# Mutating an antibody Fv against a four helix bundle protein

The starting design is an antibody Fv whose VH and VL loops lie across the helices of its target, a four helix bundle protein from Flavobacteriales. Every structure and binding effect described here is computed rather than measured.

Target: MKTNIPNSLRYPPIYLKAMEILQLSRHAAYTFVDDLCGLQSDGKEHPGIYFTGDMVQQSVSLGPEILKAEGQTFSEDKRHYAHRVRRLTKLLVATCERIEHSPVQSKDFLQMLKKELKLFKKLQRTWLLTL

Starting design: VH: QVQLVQSGAEVKKPGASVKVSCKASGYSFGAFGMSWVRQAPGQGLEWMGVILDGGNTQYAQKLQGRVTMTTDTSTSTAYMELRSLRSDDTAVYYCARNALGAFDVWGQGTTVTVSS VL: DIQMTQSPSSLSASVGDRVTITCRASEDVDTLLSWYQQKPGKAPKLLIYAADDLETGVPSRFSGSGSGTDFTLTISSLQPEDFATYYCQQGWDGATFGQGTKLEIK

Predicted starting complex, target first:
């Protein structure tokens, strides 16, 4: 259902940016899972499957942690949750680099995601100063 | 190759509604949001709103209550519906792929004319 | 909504000139500022995103600078094909375009 909520009750702008990152990550993951889903000769999955799962989980967590930070009363508590967002972003960059070394067919999603994460890191700096 | 192809021109009377479509190809639909931007004859660009995958939307305040944006992932198509049309809604309507607030790919535009 | 004010509204310059267009936001938009070129009858084309990052395929004579509320697009050596209207656009809270700057070649 679409919301008709007045602008003053809308999500914080950085939350919507996190949702854009989540969208890209989910769609990239579908592609990577298709590339990596076979069993290897030893009967085990390619390790890149686990990196793909990490990518999605880290992306899913960005939005909720931003809302937790925004919802705190005291600035020390706000900074606690904001630090989690920064850590998730760093982990997500590292995870993208691990997938980049896996046998996935298209690297275009990874380059797009890395570009968006670079911009997202810039935005976090200002966001932290305003908390 | 990334491409956004929009539905054809529309002529409407005041009070009617219009629904413009935008079919995406060359990338995984929903990986990016879709913004809609309009341009009245001889005027500048006006952002109308954005839809993200999962149905999250943000509309320009001026259009709140008159605009609805939706997507159909099975056909890789975004839709913008503008209701209660007025003569000053006459414009070219663009869809544009939204990448963290930048619009890097644009549709060809759809002319909507509202006249009595 | 965040208001975006471009200056100048129109500009005449010669081939080879250095051209500067400015854009001011009514609120801090961080680096989420984009610049577009639009030629008559065509959709806009992204030139600069994130205030200073050049979009793929855009000539290096285009550059962007600024952060917060004050932003600048510079064309270091104007070419005949640069005749167009230029728009700035904030992408921090929704989006808002400037009024446009029409660049005419003398």
């Amino acid at each position: 259902m679409k919301t008709n909520i007045p602008n003053s009750l809308r999500y914080p702008p950085i939350y919507l940016k996190a949702m854009e990152i989540l969208q890209l990550s989910r769609h990239a993951a579908y592609t990577f899972v298709d590339d990596l889903c076979g069993l290897q000769s030893d009967g085990k999955e390619h390790p890149g499957i686990y990196f793909t799962g990490d990518m999605v989980q880290q992306s899913v967590s960005l939005g909720p942690e931003i809302l937790k930070a925004e919802g705190q009363t005291f600035s020390e508590d706000k900074r606690h949750y904001a630090h989690r967002v920064r850590r998730l972003t760093k982990l997500l960059v590292a995870t993208c680099e691990r997938i980049e070394h896996s046998p996935v067919q298209s690297k275009d999603f990874l380059q797009m995601l890395k570009k968006e994460l670079k911009l997202f890191k810039k935005l976090q700096r200002t966001w932290l100063l305003t908390l | 190759q990334v491409q956004l192809v929009q539905s054809g021109a529309e002529v409407k009377k005041p009070g009617a509604s219009v629904k413009v479509s935008c079919k995406a190809s060359g990338y995984s639909f929903g990986a990016f949001g879709m913004s809609w931007v309009r341009q009245a004859p001889g005027q500048g660009l006006e952002w109308m709103g954005v839809i993200l995958d999962g149905g999250n939307t943000q509309y320009a305040q001026k259009l709140q209550g008159r605009v609805t944006m939706t997507t159909d992932t099975s056909t890789s198509t975004a839709y913008m519906e503008l209701r209660s049309l007025r003569s000053d809604d006459t414009a070219v309507y663009y869809c544009a792929r939204n990448a963290l607030g930048a619009f890097d790919v644009w549709g060809q535009g759809t002319t909507v004319t509202v006249s009595s | 909504d965040i208001q975006m004010t471009q200056s100048p509204s129109s500009l005449s310059a010669s081939v080879g000139d250095r051209v500067t267009i400015t854009c001011r936001a009514s609120e801090d938009v961080d680096t989420l500022l984009s610049w577009y070129q639009q030629k008559p009858g065509k959709a806009p084309k992204l030139l600069i995103y994130a205030a200073d990052d050049l979009e793929t395929g855009v000539p290096s004579r285009f550059s962007g600078s600024g952060s917060g509320t004050d932003f600048t697009l510079t064309i270091s050596s104007l070419q005949p094909e640069d005749f167009a209207t230029y728009y700035c656009q904030q992408g921090w809270d929704g989006a808002t375009f400037g009024q446009g700057t029409k660049l005419e070649i003398k």

Numbering runs sequentially along each chain. Binder residues are marked VH or VL, and unmarked residues belong to the target.

The VH loops cover Glu20, Gln23, Leu24 and His27, along with Phe109 and Met112. CDR-H3 reaches between Lys17 and Leu119. VL rests against Pro13, Leu119, Leu123 and Thr126, and forms salt bridges with Lys115 and Lys122.

Each mutant is made from, and compared with, the best design so far, called the parent.

## VH Ala31Leu

VH Ala31, in CDR-H1, rests against His27. A leucine here would impair recognition of the target: true or false?

Prediction: True, recognition is impaired. The mutant has no reliable modelled pose. The loop probably lies too close to the helix to admit a longer, branched side chain.

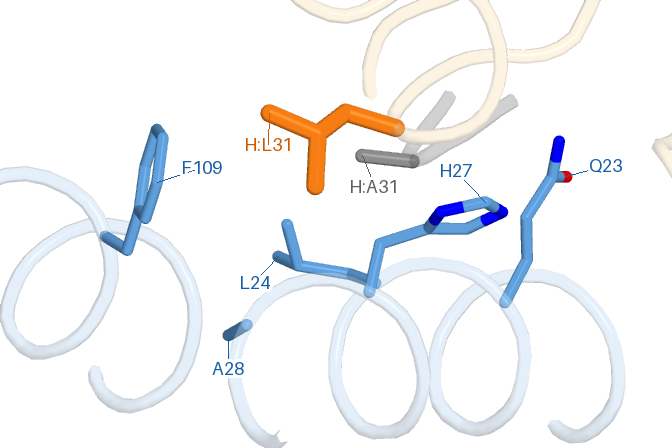
VH Ala31Leu near Gln23, Leu24, His27 and Phe109, with the old side chain gray, the new one orange and target residues blue. Only one of the repeated predictions is pictured each time, with dashes for its possible hydrogen bonds; only those that persist from model to model count as bonds in the text.

## VH Ala99Gly

VH Ala99, in CDR-H3, only grazes Glu20 and Glu116. Would the glycine mutant bind more weakly than the parent, or more strongly?

Prediction: More weakly, most likely. No dependable placement emerges. Such faint contacts hardly explain the loss, but glycine frees the backbone and may loosen the loop.

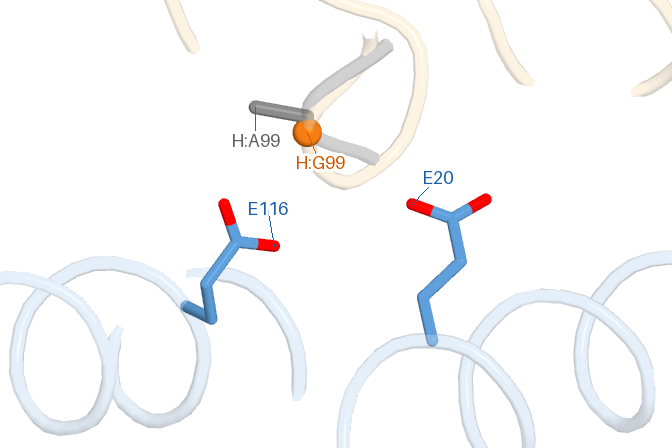
VH Ala99Gly near Glu20 and Glu116.

## VH Phe32Thr

VH Phe32, in CDR-H1, lays its ring against Leu24 and Met112. How does a threonine compare?

Prediction: It probably underperforms the parent, and its position on the target is uncertain. A short, partly polar side chain seems a poor substitute for a broad ring on this hydrophobic patch.

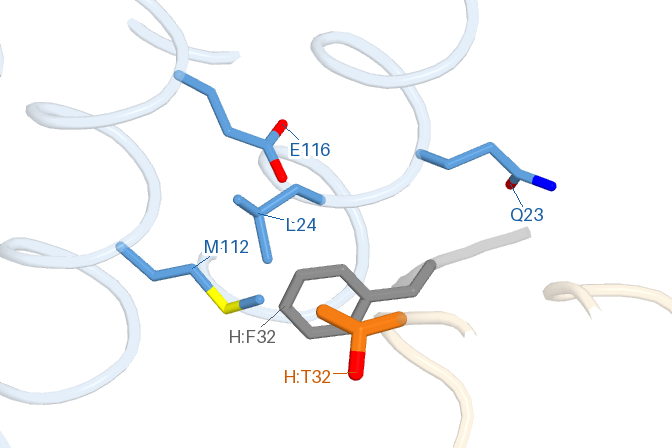
VH Phe32Thr near Gln23, Leu24, Met112 and Glu116.

## VH Phe29Leu

VH Phe29, also in CDR-H1, has no lasting contact with the target. With leucine in its place, does the binder attach better than before?

Prediction: No, it attaches less well, with no trustworthy pose. Target contacts cannot account for this. A phenylalanine here commonly points into the antibody and supports CDR-H1, so leucine may unsettle the loop.

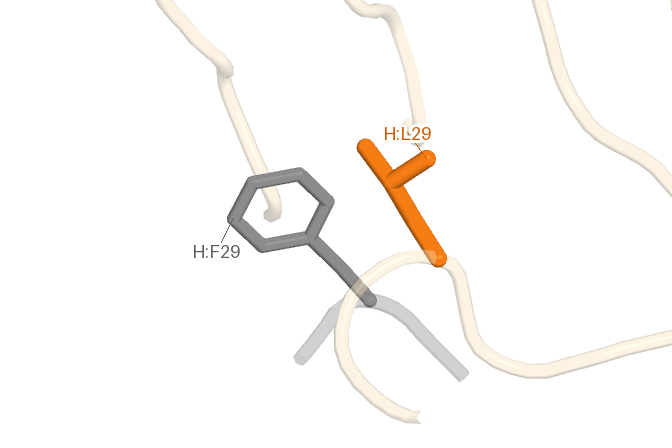
VH Phe29Leu, with no target residue close enough to be drawn.

## VH Leu52Ala

VH Leu52, in CDR-H2, leans on Glu20. Is the alanine mutant a poorer binder than the parent?

Prediction: Yes, a poorer binder. Its placement is unresolved. Trimming the side chain to a methyl group may remove bulk that fills the interface or braces neighbouring loops.

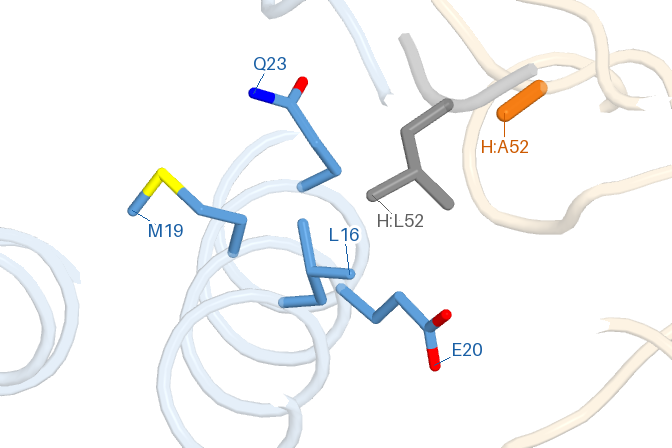
VH Leu52Ala near Leu16, Met19, Glu20 and Gln23.

## VH Gln58Tyr

VH Gln58, in CDR-H2, just brushes Arg10 and Leu16. What does tyrosine here do to complex formation?

Prediction: Complex formation is disfavoured. The mutant does not settle convincingly on the target. Its large, rigid ring may be awkward to accommodate at this edge of the interface.

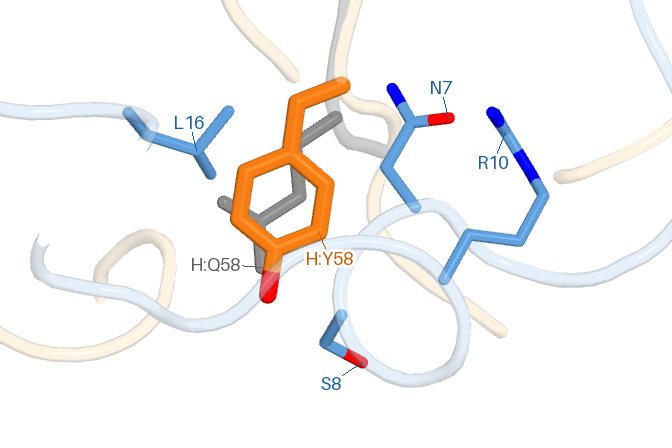
VH Gln58Tyr near Asn7, Ser8, Arg10 and Leu16.

## VH Gln58Leu

The same VH Gln58, with its faint contacts to Arg10 and Leu16, now becomes leucine. Is it true that this impairs recognition?

Prediction: Not true; recognition improves. VH Leu58 packs against Leu16, and VH Leu52 gains a contact with Met19. Leucine plausibly suits this spot because it is less polar than glutamine and more compact than tyrosine. This mutant becomes the parent.

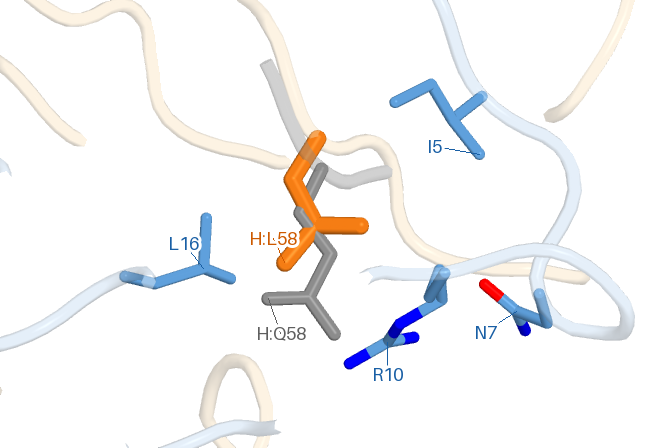
VH Gln58Leu near Ile5, Asn7, Arg10 and Leu16.

## VL Asp93Asn

In the parent, VL Asp93 of CDR-L3 forms a salt bridge with Arg10 and touches Pro13. Would asparagine make binding weaker or stronger?

Prediction: Weaker, most likely. VL Asn93 keeps the Pro13 contact but loses the salt bridge, while VH Asn56 picks up Met19. The two side chains are similar in shape, so the missing negative charge is the likely cost. VL Asp93 stays.

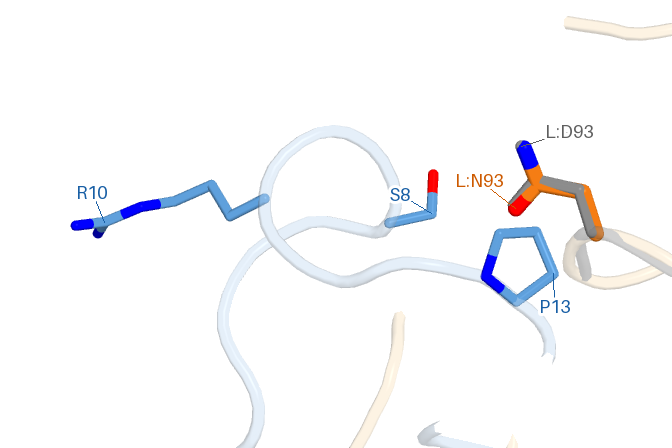
VL Asp93Asn near Ser8, Arg10 and Pro13.

## VH Gly101Ser

VH Gly101, in CDR-H3, makes only glancing contact with Lys17 and Glu20. How does the serine mutant measure up to the parent?

Prediction: It probably outperforms the parent by a wide margin. VH Ser101 hydrogen-bonds to Lys17, and the pose shifts. VH Ala99 and VH Leu100 now press on Met112, and VH Ala31 gains a backbone hydrogen bond with Gln23. In exchange, VH Leu52 leaves Met19, VH Asp53 loses its backbone bond with Gln23, and VH Asn98 its hydrogen bond with Glu20.

Serine adds a hydroxyl and restricts the backbone, so the benefit may come from both the new bond and a reseated loop. The mutation is carried forward.

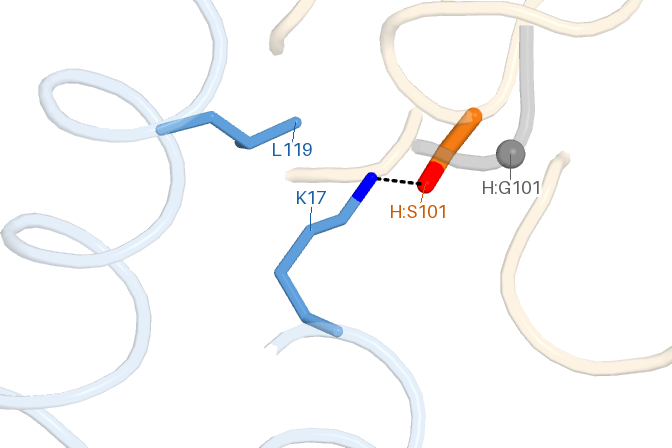
VH Gly101Ser near Lys17 and Leu119.

## VH Leu52Ile

In the present parent, VH Leu52 has no persistent target contact. Does the binder attach better with isoleucine?

Prediction: Yes, it attaches better. VH Ile52 only skims Gln23, so the contacts do little to explain the gain. Unlike alanine, isoleucine preserves the bulk, and its branch near the backbone may steady CDR-H2. This mutant is the new parent.

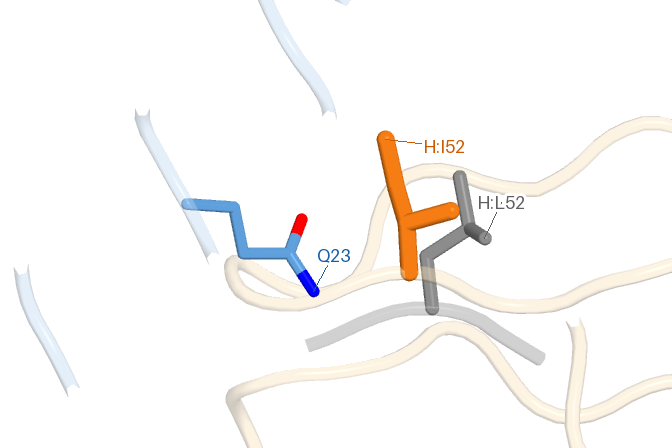
VH Leu52Ile near Gln23.

## VL Asp93Asn, revisited

VL Asp93 now hydrogen-bonds to Ser8. In this setting, is the asparagine mutant a poorer binder than its parent?

Prediction: Yes, a poorer binder. VL Asn93 retains the bond to Ser8, so no lost contact explains the result. A longer-range attraction between aspartate and Arg10 could fit both comparisons, though that is an inference.

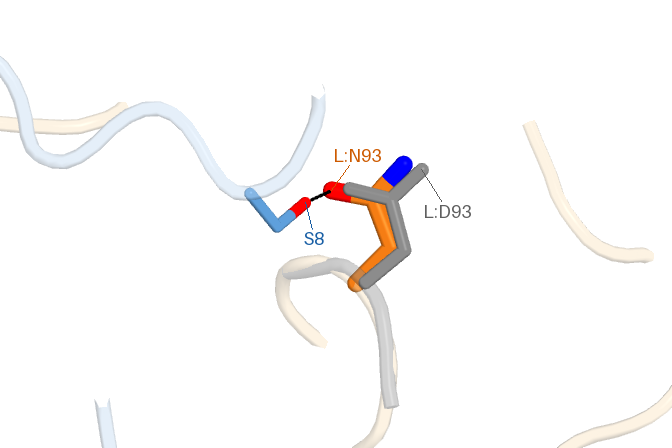
VL Asp93Asn near Ser8.

## VL Asp30Leu

VL Asp30, in CDR-L1, lies against Leu123 and Thr126 and hydrogen-bonds to the latter. How does leucine affect complex formation?

Prediction: Complex formation is strongly disfavoured. No credible pose is found. Although Leu123 offers a hydrophobic neighbour, a leucine side chain cannot hydrogen-bond to Thr126, and it removes a negative charge from a lysine-rich neighbourhood.

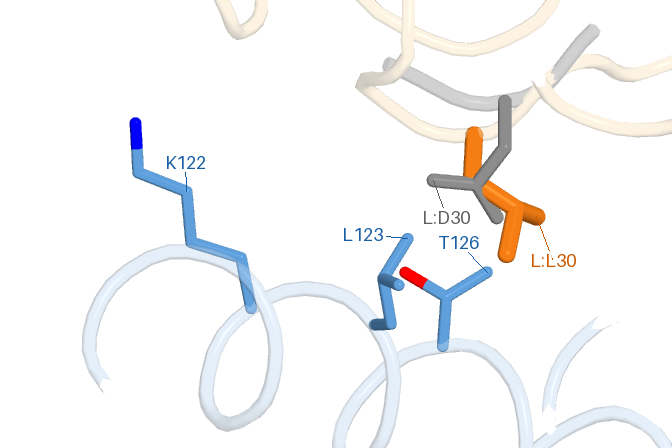
VL Asp30Leu near Lys122, Leu123 and Thr126.

## VL Ala50Ile

VL Ala50, in CDR-L2, nestles against Leu119 and Lys122, with a backbone hydrogen bond to that lysine. Isoleucine would impair recognition: true or false?

Prediction: True, and severely. VL Ile50 touches Leu119 but loses Lys122, and the pose moves. The salt bridge from VL Asp52 to Lys122 disappears, VH Phe32 leaves Leu24, and VH Ala99 leaves Met112.

VH Ile52 gains Leu16 and Met19, and VL Thr31 hydrogen-bonds to Lys122, but these evidently do not compensate. The extra bulk probably levers the Fv out of a close fit.

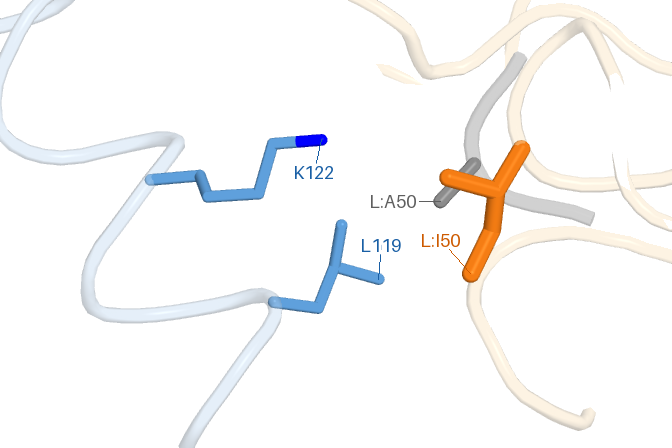
VL Ala50Ile near Leu119 and Lys122.

## VL Trp92Phe

VL Trp92, in CDR-L3, sits against Pro13. Would the phenylalanine mutant bind more weakly or more strongly?

Prediction: Probably neither; the two are roughly equal. VL Phe92 also sits against Pro13, suggesting that either aromatic face can cover the proline ring. The parent keeps its tryptophan.

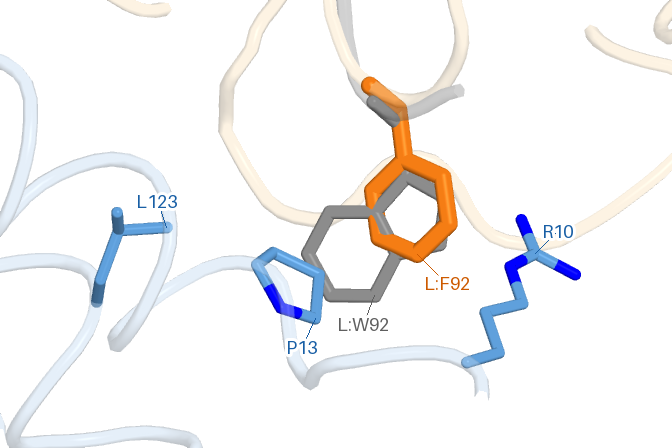
VL Trp92Phe near Arg10, Pro13 and Leu123.

## VL Asp53Gly

VL Asp53, in CDR-L2, forms salt bridges with Lys118 and Lys122. How does glycine fare against the parent?

Prediction: It probably underperforms. VL Gly53 holds no stable target contact, and the Fv repositions. VL Asp30 stops packing against Leu123 and Thr126, and VH Ala31 loses its backbone bond with Gln23.

New contacts join VH Val50 to Leu16, VH Ile52 to Met19 and VH Leu100 to Leu119. They apparently cannot replace the charge pairing that helps locate VL on the helix.

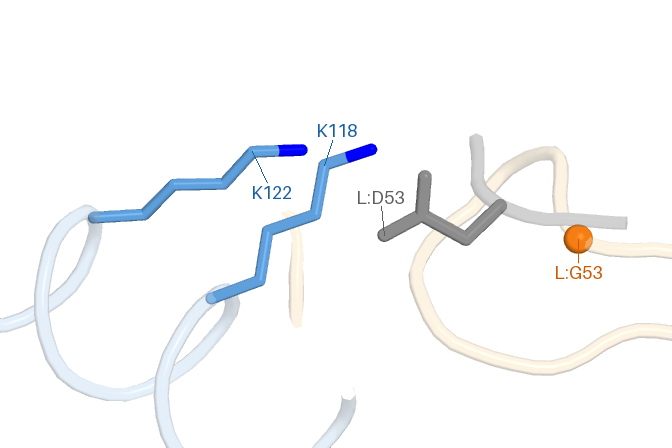
VL Asp53Gly near Lys118 and Lys122.

## VH Phe32Arg

VH Phe32 now contacts Phe109 as well as Leu24 and Met112. Does the binder attach better with arginine here?

Prediction: No, it attaches far less well, and its pose is in doubt. Arginine would bring a charge into a hydrophobic cluster. Together with the threonine mutant, this suggests that the site needs a large nonpolar surface.

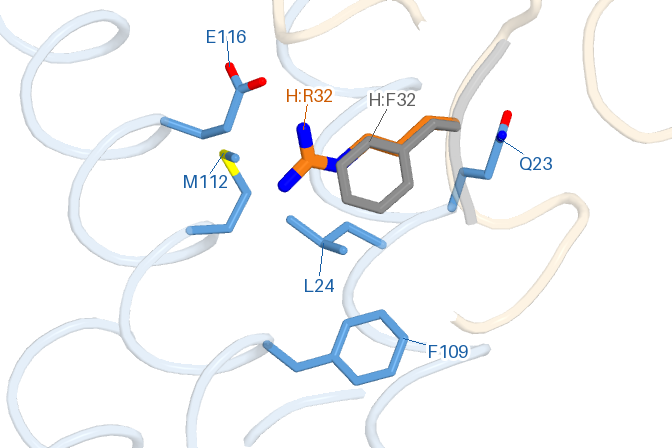
VH Phe32Arg overlaid on the parent's pose, near Leu24, Phe109, Met112 and Glu116.

## VH Ala31Asn

VH Ala31 now tucks against His27 and Phe109, with a backbone hydrogen bond to Gln23. Is the asparagine mutant a poorer binder?

Prediction: Yes, a much poorer one, with no well-defined placement. Polar asparagine and nonpolar leucine both fall short of alanine, which points to limited space as the likely common cause.

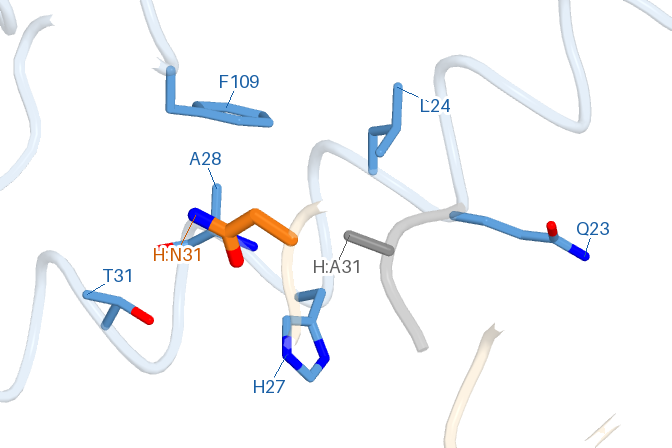
VH Ala31Asn near the target's Gln23, Leu24, His27 and Phe109.

## The resulting design

The best design carries VH Gln58Leu, VH Gly101Ser and VH Leu52Ile. It is predicted to bind far better than the starting design, with a confidently modelled interface. The serine gives the largest single step.

Final design: VH: QVQLVQSGAEVKKPGASVKVSCKASGYSFGAFGMSWVRQAPGQGLEWMGVIIDGGNTLYAQKLQGRVTMTTDTSTSTAYMELRSLRSDDTAVYYCARNALSAFDVWGQGTTVTVSS VL: DIQMTQSPSSLSASVGDRVTITCRASEDVDTLLSWYQQKPGKAPKLLIYAADDLETGVPSRFSGSGSGTDFTLTISSLQPEDFATYYCQQGWDGATFGQGTKLEIK

Contacts change along the way. VH Leu58, which first meets Leu16, ends up against Pro6, and VH Leu100 now lies against Met112, Lys115 and Glu116.

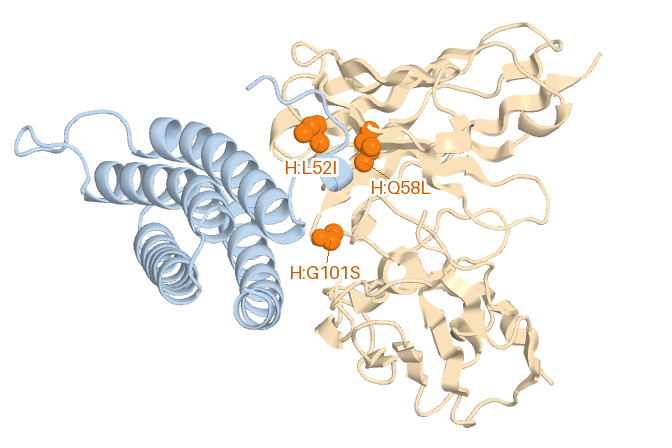
The whole final complex, with the target pale blue, the binder pale orange and side chains that differ from the start as orange spheres.

## What this target wants from a binder

The predictions favour hydrophobic cover for Leu24, Phe109 and Met112. The aromatic ring of VH Phe32 supplies it, helped by VH Ala99 and VH Leu100 at Met112. Beside this patch, VH Ala31 lets the backbone reach Gln23, while VH Ser28 and VH Asp53 hydrogen-bond to His27.

They also favour acidic partners for the lysines. VL Glu55 pairs with Lys115, VL Asp53 with Lys118 and Lys122, and VL Asp52 with Lys122, although only VL Asp53 is tested by mutation. Aspartate is also preferred at VL 30, beside Thr126, and at VL 93, beside Ser8.

Elsewhere, the modelled preferences are a small hydroxyl at VH 101 for Lys17, leucine at VH 58 and isoleucine at VH 52. Tryptophan and phenylalanine serve about equally at VL 92, over Pro13.

The predictions argue against enlarging the alanines at VH 31 and VL 50, placing polar or charged side chains at VH 32, putting tyrosine at VH 58, or removing the tested VL aspartates. They also discourage trimming VH 29, VH 52 or VH 99, since a residue with little target contact may still hold its loop in shape.